The starting design was an antibody Fv modelled against the SlyX protein of Rhodobacterales. It sat across two helical stretches of the target and the acidic loop between them. Every structure and outcome here came from a computer model of the interface, not from measurement.

Target sequence: MPKYNETFELSVEDVDLIETALRQTKSELAGQMVEQDEVDEEVDQSVRQIHDLLGRLHNQKVFYRPHQQPYIGG

Starting design: VH: EVKLVESGGGLVQPGGSLRLSCATSGFTFKSSAMAWVRQPPGKALEWLAFIRHKSRGYTTDYSASVKGRFTISRDNSQSILYLQMNTLRAEDSATYYCARVFEVAMLFRYWGQGTLVTVSA VL: QVLMTQTPLSLPVSLGDQASISCRSSQSLVDDAGDTYLEWYLQKPGQSPKLLIYKVSNRASGVPDRFSGSGSGTDFTLKISRVEAEDLGVYYCFQGTHLPYTFGGGTKLEIK

Binder residues carry H: or L: for the heavy or light chain, and target residues have no prefix. Numbering is sequential along each chain rather than by an antibody scheme.

In CDR-H3, H:Phe102, H:Val104 and H:Leu107 covered a hydrophobic patch formed by Ala30, Met33, Val34 and Val47, while H:Arg109 and H:Tyr110 held Asp37 in the loop. CDR-H1 and CDR-H2 reached Glu41 and Asp44. In CDR-L1, L:Ala33 rested against His51 and Leu54, and L:Asp35 formed a salt bridge with Lys26.

The first trial made the replacements H:S31L, H:R56G, H:F102E and L:A33S, and recognition of the target was predicted to deteriorate sharply. H:Ser31 had hydrogen-bonded to Glu41, H:Arg56 had lain against Arg48, and the other two positions had touched hydrophobic surface. The variant could not be placed reliably, so its contacts are unknown. One plausible cost was putting glutamate where phenylalanine had met Met33, Val34 and the negative Asp37.

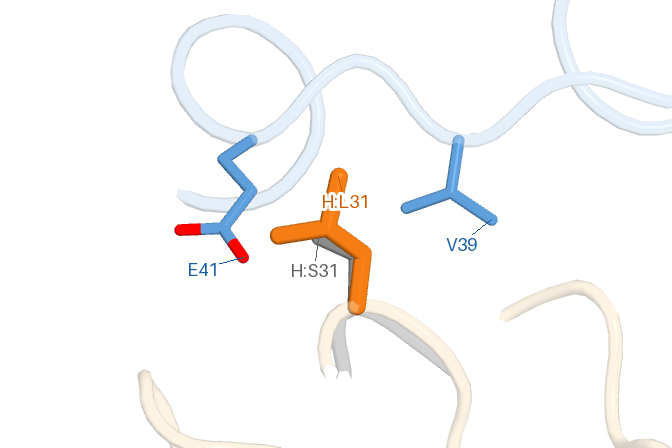
H:S31L near Val39 and Glu41, overlaid on the earlier pose, with the old side chain gray, the new one orange and target residues blue. These views use one predicted model apiece and draw its polar contacts as dashes; the text goes by what most predictions agree on, which may be fewer bonds.

Once H:S31K, H:K54R, H:S55M and L:D32E were made in the starting design, binding was expected to increase. In CDR-H2, H:Arg54 formed a salt bridge with Glu41 where lysine had found no steady partner, and H:Met55 packed against that same glutamate, which serine had only grazed. H:Lys31 stayed against Glu41 without serine's hydrogen bond, and L:Glu32 kept the contact with His58. A fuller grip on Glu41 may explain the gain. This variant became the running best.

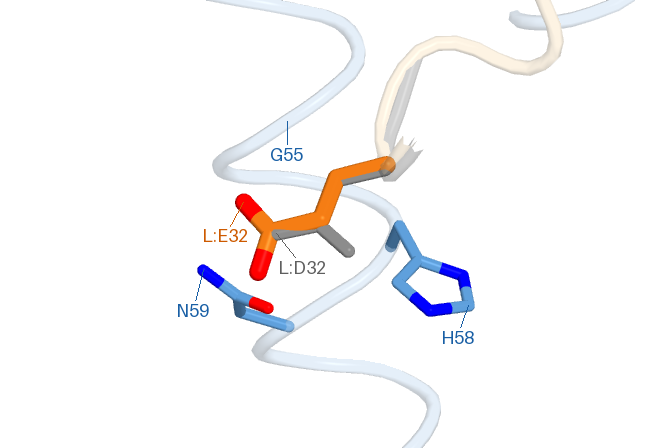
L:D32E beside Gly55, His58 and Asn59.

Carrying H:K31G, H:M55V, L:E32D and L:A33N, the design was predicted to be a far weaker binder than the running best. It had no dependable pose. The replacements shortened two side chains lying on Glu41 and one on His58, and put a polar amide where alanine had met His51 and Leu54. Any of these could have mattered.

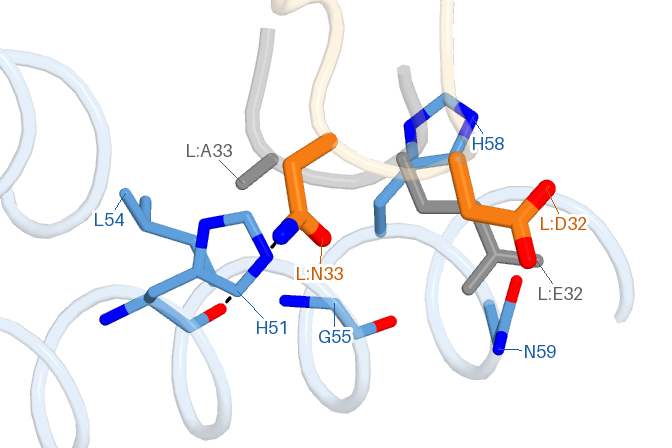
L:A33N and L:E32D near His51, Leu54 and His58.

With H:M55V, L:A33N, L:L99I and L:Y101G, modelled recognition deteriorated severely, again without a trustworthy pose. The two CDR-L3 residues had made no steady target contact, although the tyrosine may have supported neighboring loops. H:M55V and L:A33N were shared with the previous trial, which casts suspicion on them without separating their effects.

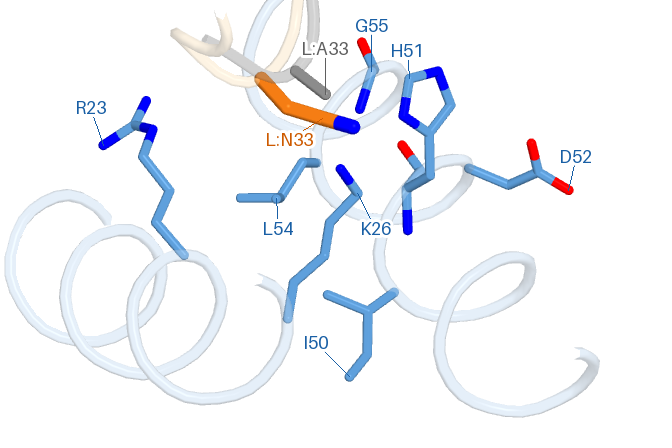
L:A33N overlaid on the earlier pose, near Arg23, Lys26, His51 and Leu54.

Once H:Y110H, L:E32L and L:K55H were introduced, binding was expected to decrease relative to the running best. H:His110 only brushed Asp37, where tyrosine had packed and hydrogen-bonded, and L:Leu32 had little hold on His58. L:Tyr37 also lost its hydrogen bond to Lys26. Removing the positive L:Lys55 from beside Lys26 and gaining a salt bridge between H:Arg109 and Asp37 apparently did not compensate.

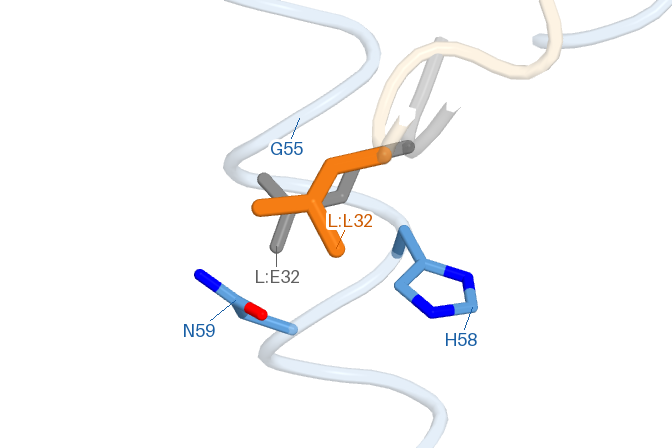
L:E32L beside Gly55, His58 and Asn59.

Carrying H:K31G, H:A105V, L:E32D and L:Y37D, the binder was computed to be much weaker than the running best. Glycine gave up the packing on Glu41, L:Asp32 scarcely reached His58, and L:Asp37 lost tyrosine's hydrogen bond to Lys26. Aspartate complements lysine in charge but was perhaps too short here. H:Val105 only skimmed Ala30 and Val34, while H:Leu107 loosened from Val34.

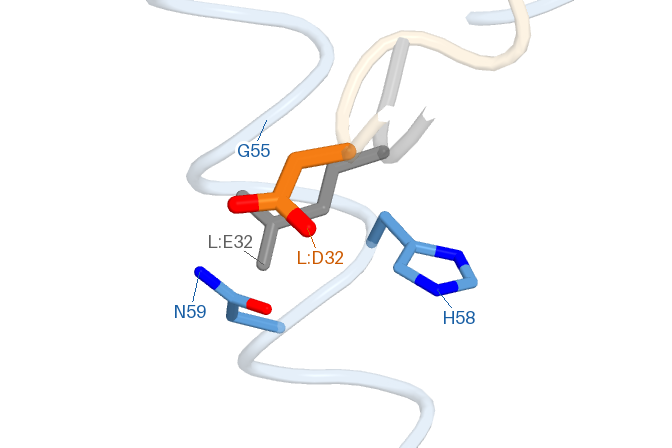
L:E32D with Gly55, His58 and Asn59.

When H:T28S, H:F102Y, L:E32G and L:Y54N were made, predicted recognition fell steeply. H:Thr28 had lacked a steady partner, but H:Phe102 and the framework residue L:Tyr54 had both covered Val34, and L:Glu32 had leaned on His58. Adding a hydroxyl and removing a ring at the hydrophobic patch may have hurt, though no reliable pose emerged to show it.

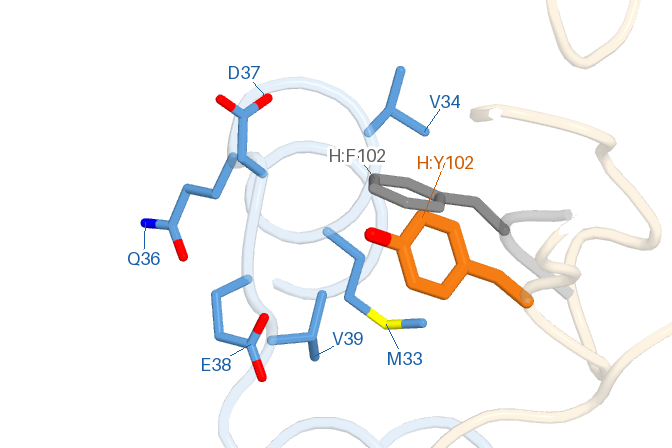
H:F102Y near Met33, Val34 and Asp37.

Once H:F102L, H:A105V and L:A33V were in place, binding was expected to rise above the running best. H:Leu102 kept Met33 and Val34 but left Asp37, against which H:Val2 now packed, and H:Thr28 gained hydrogen bonds to Glu38. L:Val33 brought a larger nonpolar group to His51 and Leu54, though without alanine's backbone hydrogen bond to Arg23. H:Val105 remained peripheral.

Salt bridges from H:Arg56 to Asp44 and from H:Arg100 to Asp37 disappeared, as did the packing of H:Val104 on Ala30. Better aliphatic fit and the new loop contacts may have outweighed those losses. All three replacements were carried forward.

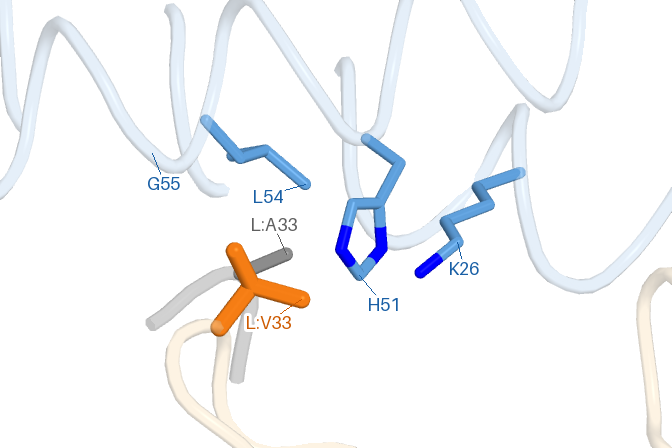
L:A33V among Lys26, His51, Leu54 and Gly55.

Carrying H:S32D, H:R109P, L:D35N and L:Y54R, the design was predicted to bind far more weakly than the running best. Its pose was uncertain, but the old contacts suggest reasons. Proline could not supply arginine's hydrogen bond to the Val34 backbone, and asparagine lacked the charge that had paired with Lys26. Arginine replaced a ring lying on Val34, while H:Asp32 added negative charge near the acidic loop.

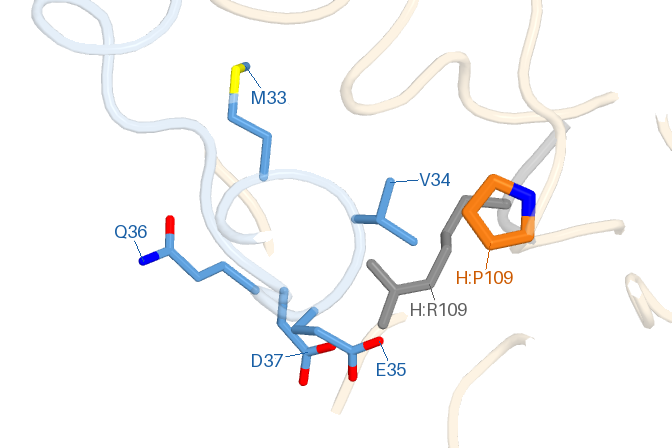
H:R109P overlaid on the earlier pose, near Val34, Glu35 and Asp37.

With H:K31T, H:R54K, H:M55S and L:V33A, recognition was predicted to deteriorate greatly. H:Lys54 lost the Glu41 salt bridge despite keeping its charge, H:Ser55 gave up packing on Glu41 and Gln45, and H:Thr31 kept Glu41 but not Val39. Contacts with Val34, Asp37 and Glu38 also thinned. L:Ala33 regained its backbone bond to Arg23 and L:Asp31 bonded to His51, seemingly too little in return.

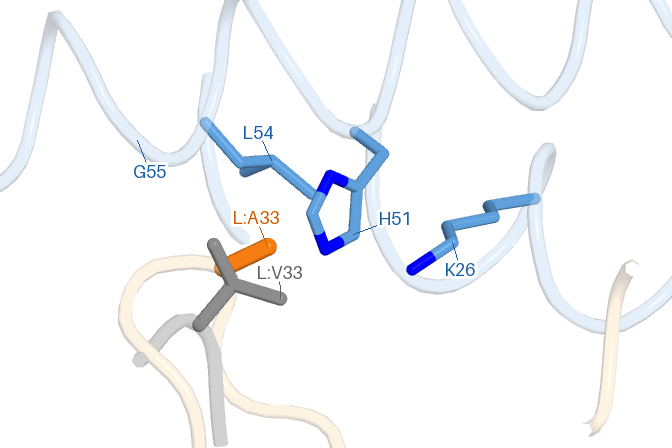
L:V33A among Lys26, His51, Leu54 and Gly55.

Once H:K31R, H:R54K, H:Y110Q and L:R59E were made, expected binding dropped below the running best. The Glu41 salt bridge passed from H:Arg54 to H:Arg31, with H:Lys54 again unengaged. H:Gln110 preserved the hydrogen bond to Asp37, and L:Glu59 lost a faint contact with Glu35. The cost may have lain partly elsewhere, since H:Thr28 released Glu38 and H:Leu102 left Met33.

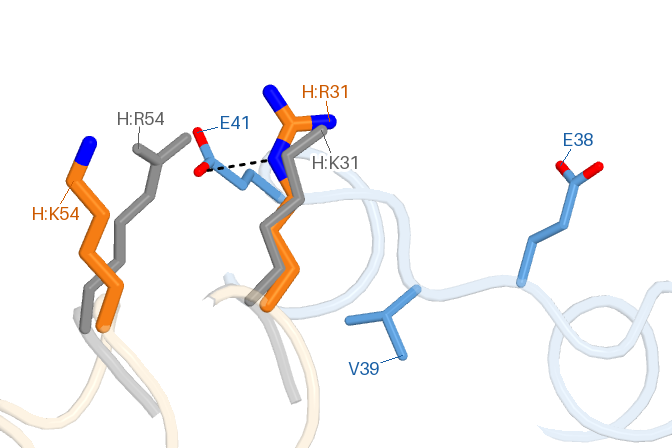
H:K31R and H:R54K near Glu38, Val39 and Glu41.

Carrying H:H53Q, H:L102I, H:L107M and L:A60L, the design was predicted to be a stronger binder than the running best. H:Gln53 hydrogen-bonded to Asp44 and H:Met107 packed against Val34, where their predecessors had made only glancing contact. H:Ile102 concentrated on Met33, H:Val104 recovered Ala30, and L:Leu60 stayed at the fringe near Val34 and Glu35. Flexible methionine may have helped the loop cover the hydrophobic patch more fully. All four replacements joined the running best.

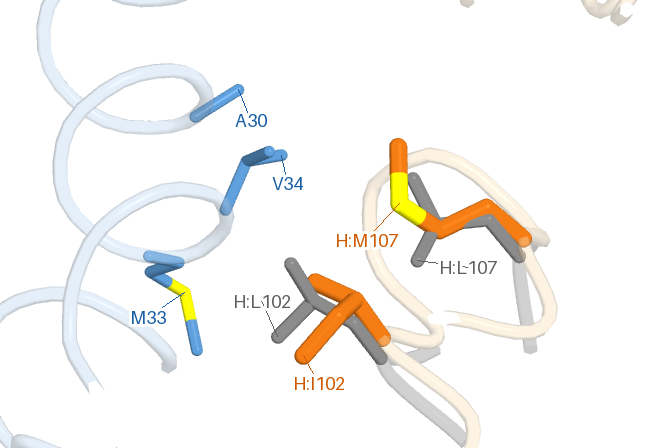
H:L102I and H:L107M beside Ala30, Met33 and Val34.

When H:R56D, H:V104S and L:D35Q were introduced, modelled recognition worsened sharply. H:Asp56 turned a like-charge encounter with Arg48 into a salt bridge, and H:Glu103 paired with Arg48 too. However, the small, polar H:Ser104 hardly reached Ala30, Met33 and Val47, H:Ile102 slipped off Met33, and neutral L:Gln35 lost the Lys26 salt bridge. The new charge pairs apparently could not replace that packing and the hold on Lys26.

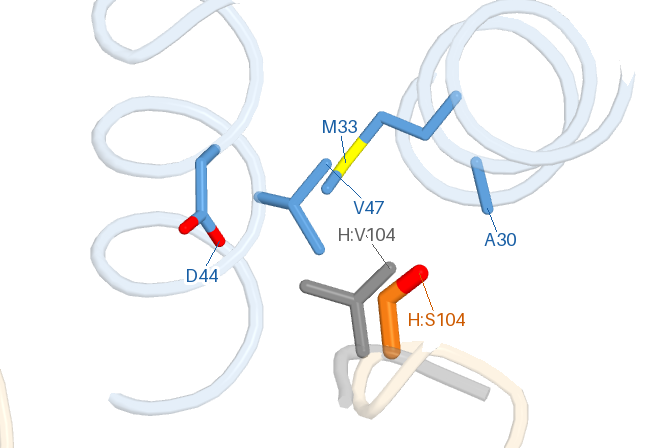
H:V104S among Ala30, Met33, Asp44 and Val47.

Once H:K31G, H:Q53Y and H:V104I were made, binding was expected to fall far below the running best. The contacts explain this poorly: H:Tyr53 hydrogen-bonded to Arg48 as well as Asp44, H:Ile104 kept valine's partners, and H:Glu103 gained a salt bridge with Arg48. The visible loss was the packing of H:Lys31 on Val39 and Glu41. Glycine there had accompanied large drops before, though never as the only change.

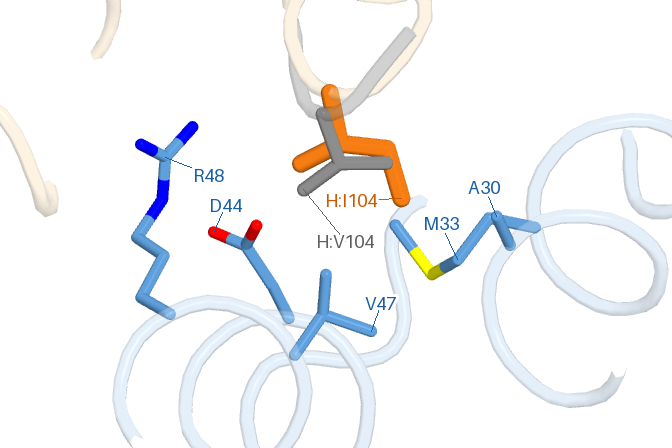
H:V104I among Ala30, Met33, Val47 and Arg48.

Carrying H:R56Q, H:R100H, L:V33Y and L:R59Y, the binder was computed to be weaker than the running best. H:Gln56 hydrogen-bonded to Arg48, L:Tyr33 extended its packing to Gly55, and salt bridges formed elsewhere with Glu38 and Arg48. L:Tyr59 stayed marginal. Against that, H:His100 lost the bond to the Asp37 backbone, H:Val104 left Ala30, and CDR-L1 lost hydrogen bonds to Arg23 and His51, perhaps displaced by the bulky L:Tyr33.

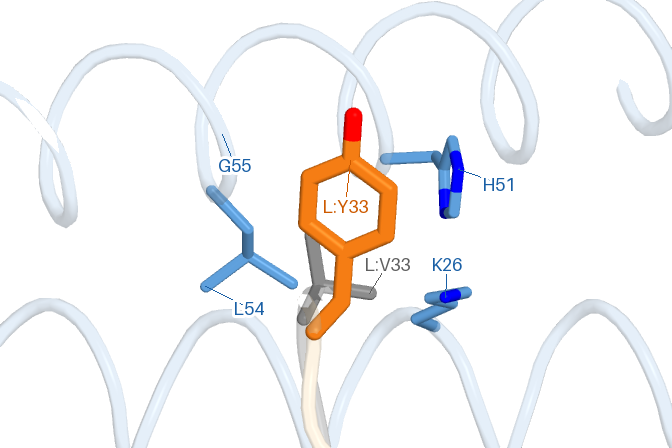
L:V33Y near Lys26, His51, Leu54 and Gly55.

With H:F27H, H:R54Y, L:V33D and L:L60V, recognition was predicted to deteriorate. L:Asp33 added a salt bridge to Lys26 and a hydrogen bond to His51, but H:Tyr54 could not replace arginine's charge at Glu41. H:His27 and L:Val60 lost already faint contacts. At the acidic loop, new salt bridges came as H:Val2 and H:Thr28 let go, so extra charge pairs again did not ensure a better prediction.

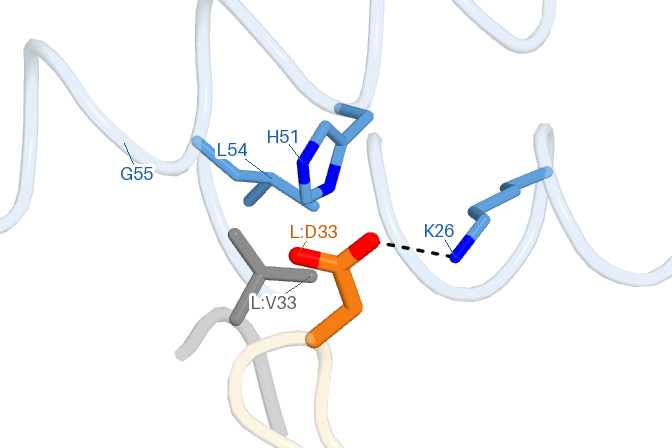
L:V33D near Lys26, His51, Leu54 and Gly55.

Once H:G26K, H:K31Y and H:R54H were introduced, binding was expected to decrease relative to the running best. H:Lys26 merely grazed Glu38, and H:Tyr31 kept lysine's packing while adding a hydrogen bond to Glu41. The likeliest cost was H:His54, shorter than arginine and mostly uncharged, which lost the Glu41 salt bridge.

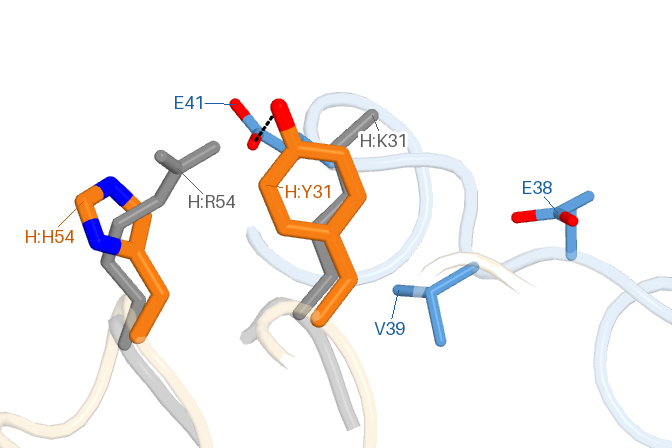
H:K31Y and H:R54H near Glu38, Val39 and Glu41.

Carrying H:K31A, H:M55F, H:I102F and L:V33K, the design was predicted to bind more weakly than the running best. H:Ala31 lost Val39, H:Phe55 shifted from Glu41 toward Arg48, and H:Phe102 traded Met33 for Val34, Asp37 and Val39. L:Lys33 kept valine's contacts. H:Arg109 and H:Tyr110 tightened on Asp37, but H:Val2 and H:Thr28 lost the loop contacts that had appeared when H:Phe102 was replaced, suggesting that the ring changed how the loop was held.

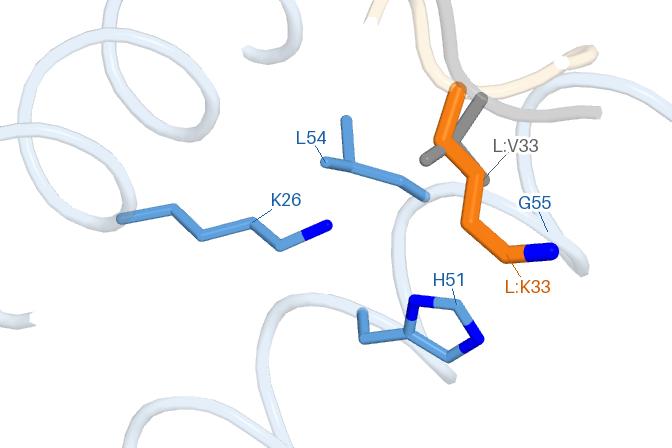
L:V33K near Lys26, His51, Leu54 and Gly55.

The best design overall came from the twelfth trial, and its predicted binding was far better than that of the start, with a confidently modelled interface. It carried H:S31K, H:H53Q, H:K54R, H:S55M, H:F102I, H:A105V, H:L107M, L:D32E, L:A33V and L:A60L.

Final design: VH: EVKLVESGGGLVQPGGSLRLSCATSGFTFKKSAMAWVRQPPGKALEWLAFIRQRMRGYTTDYSASVKGRFTISRDNSQSILYLQMNTLRAEDSATYYCARVIEVVMMFRYWGQGTLVTVSA VL: QVLMTQTPLSLPVSLGDQASISCRSSQSLVDEVGDTYLEWYLQKPGQSPKLLIYKVSNRLSGVPDRFSGSGSGTDFTLKISRVEAEDLGVYYCFQGTHLPYTFGGGTKLEIK

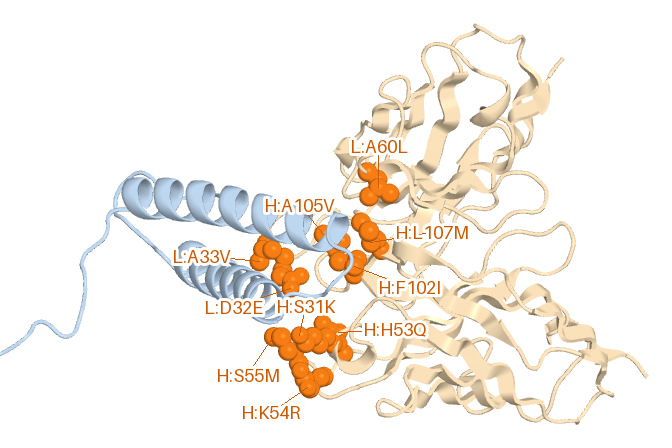
The whole final complex, with the target pale blue, the binder pale orange and side chains that differ from the start as orange spheres.

Because replacements always came in groups, what this target wants at any one position is an inference. At the hydrophobic patch of Ala30, Met33, Val34 and Val47, the predictions favored nonaromatic, nonpolar side chains in CDR-H3, namely H:Ile102, H:Val104 and H:Met107, alongside the ring of L:Tyr54. At His51 and Leu54 they favored the compact L:Val33, flanked by L:Glu32 bonding to His51 and L:Asp35 pairing with Lys26.

Along the acidic stretch, they favored H:Arg54 for a salt bridge to Glu41, the long H:Lys31 and H:Met55 packed around it, and H:Gln53 as a hydrogen-bond partner for Asp44. H:Val2, H:Thr28, H:Arg100 and H:Tyr110 held the loop at Asp37 and Glu38.

The predictions went against variants that replaced H:Arg54, even with lysine, cut H:Lys31 to glycine, neutralized L:Asp35 or brought polar groups onto the hydrophobic patch. They favored keeping those contacts intact over trading them for new salt bridges elsewhere.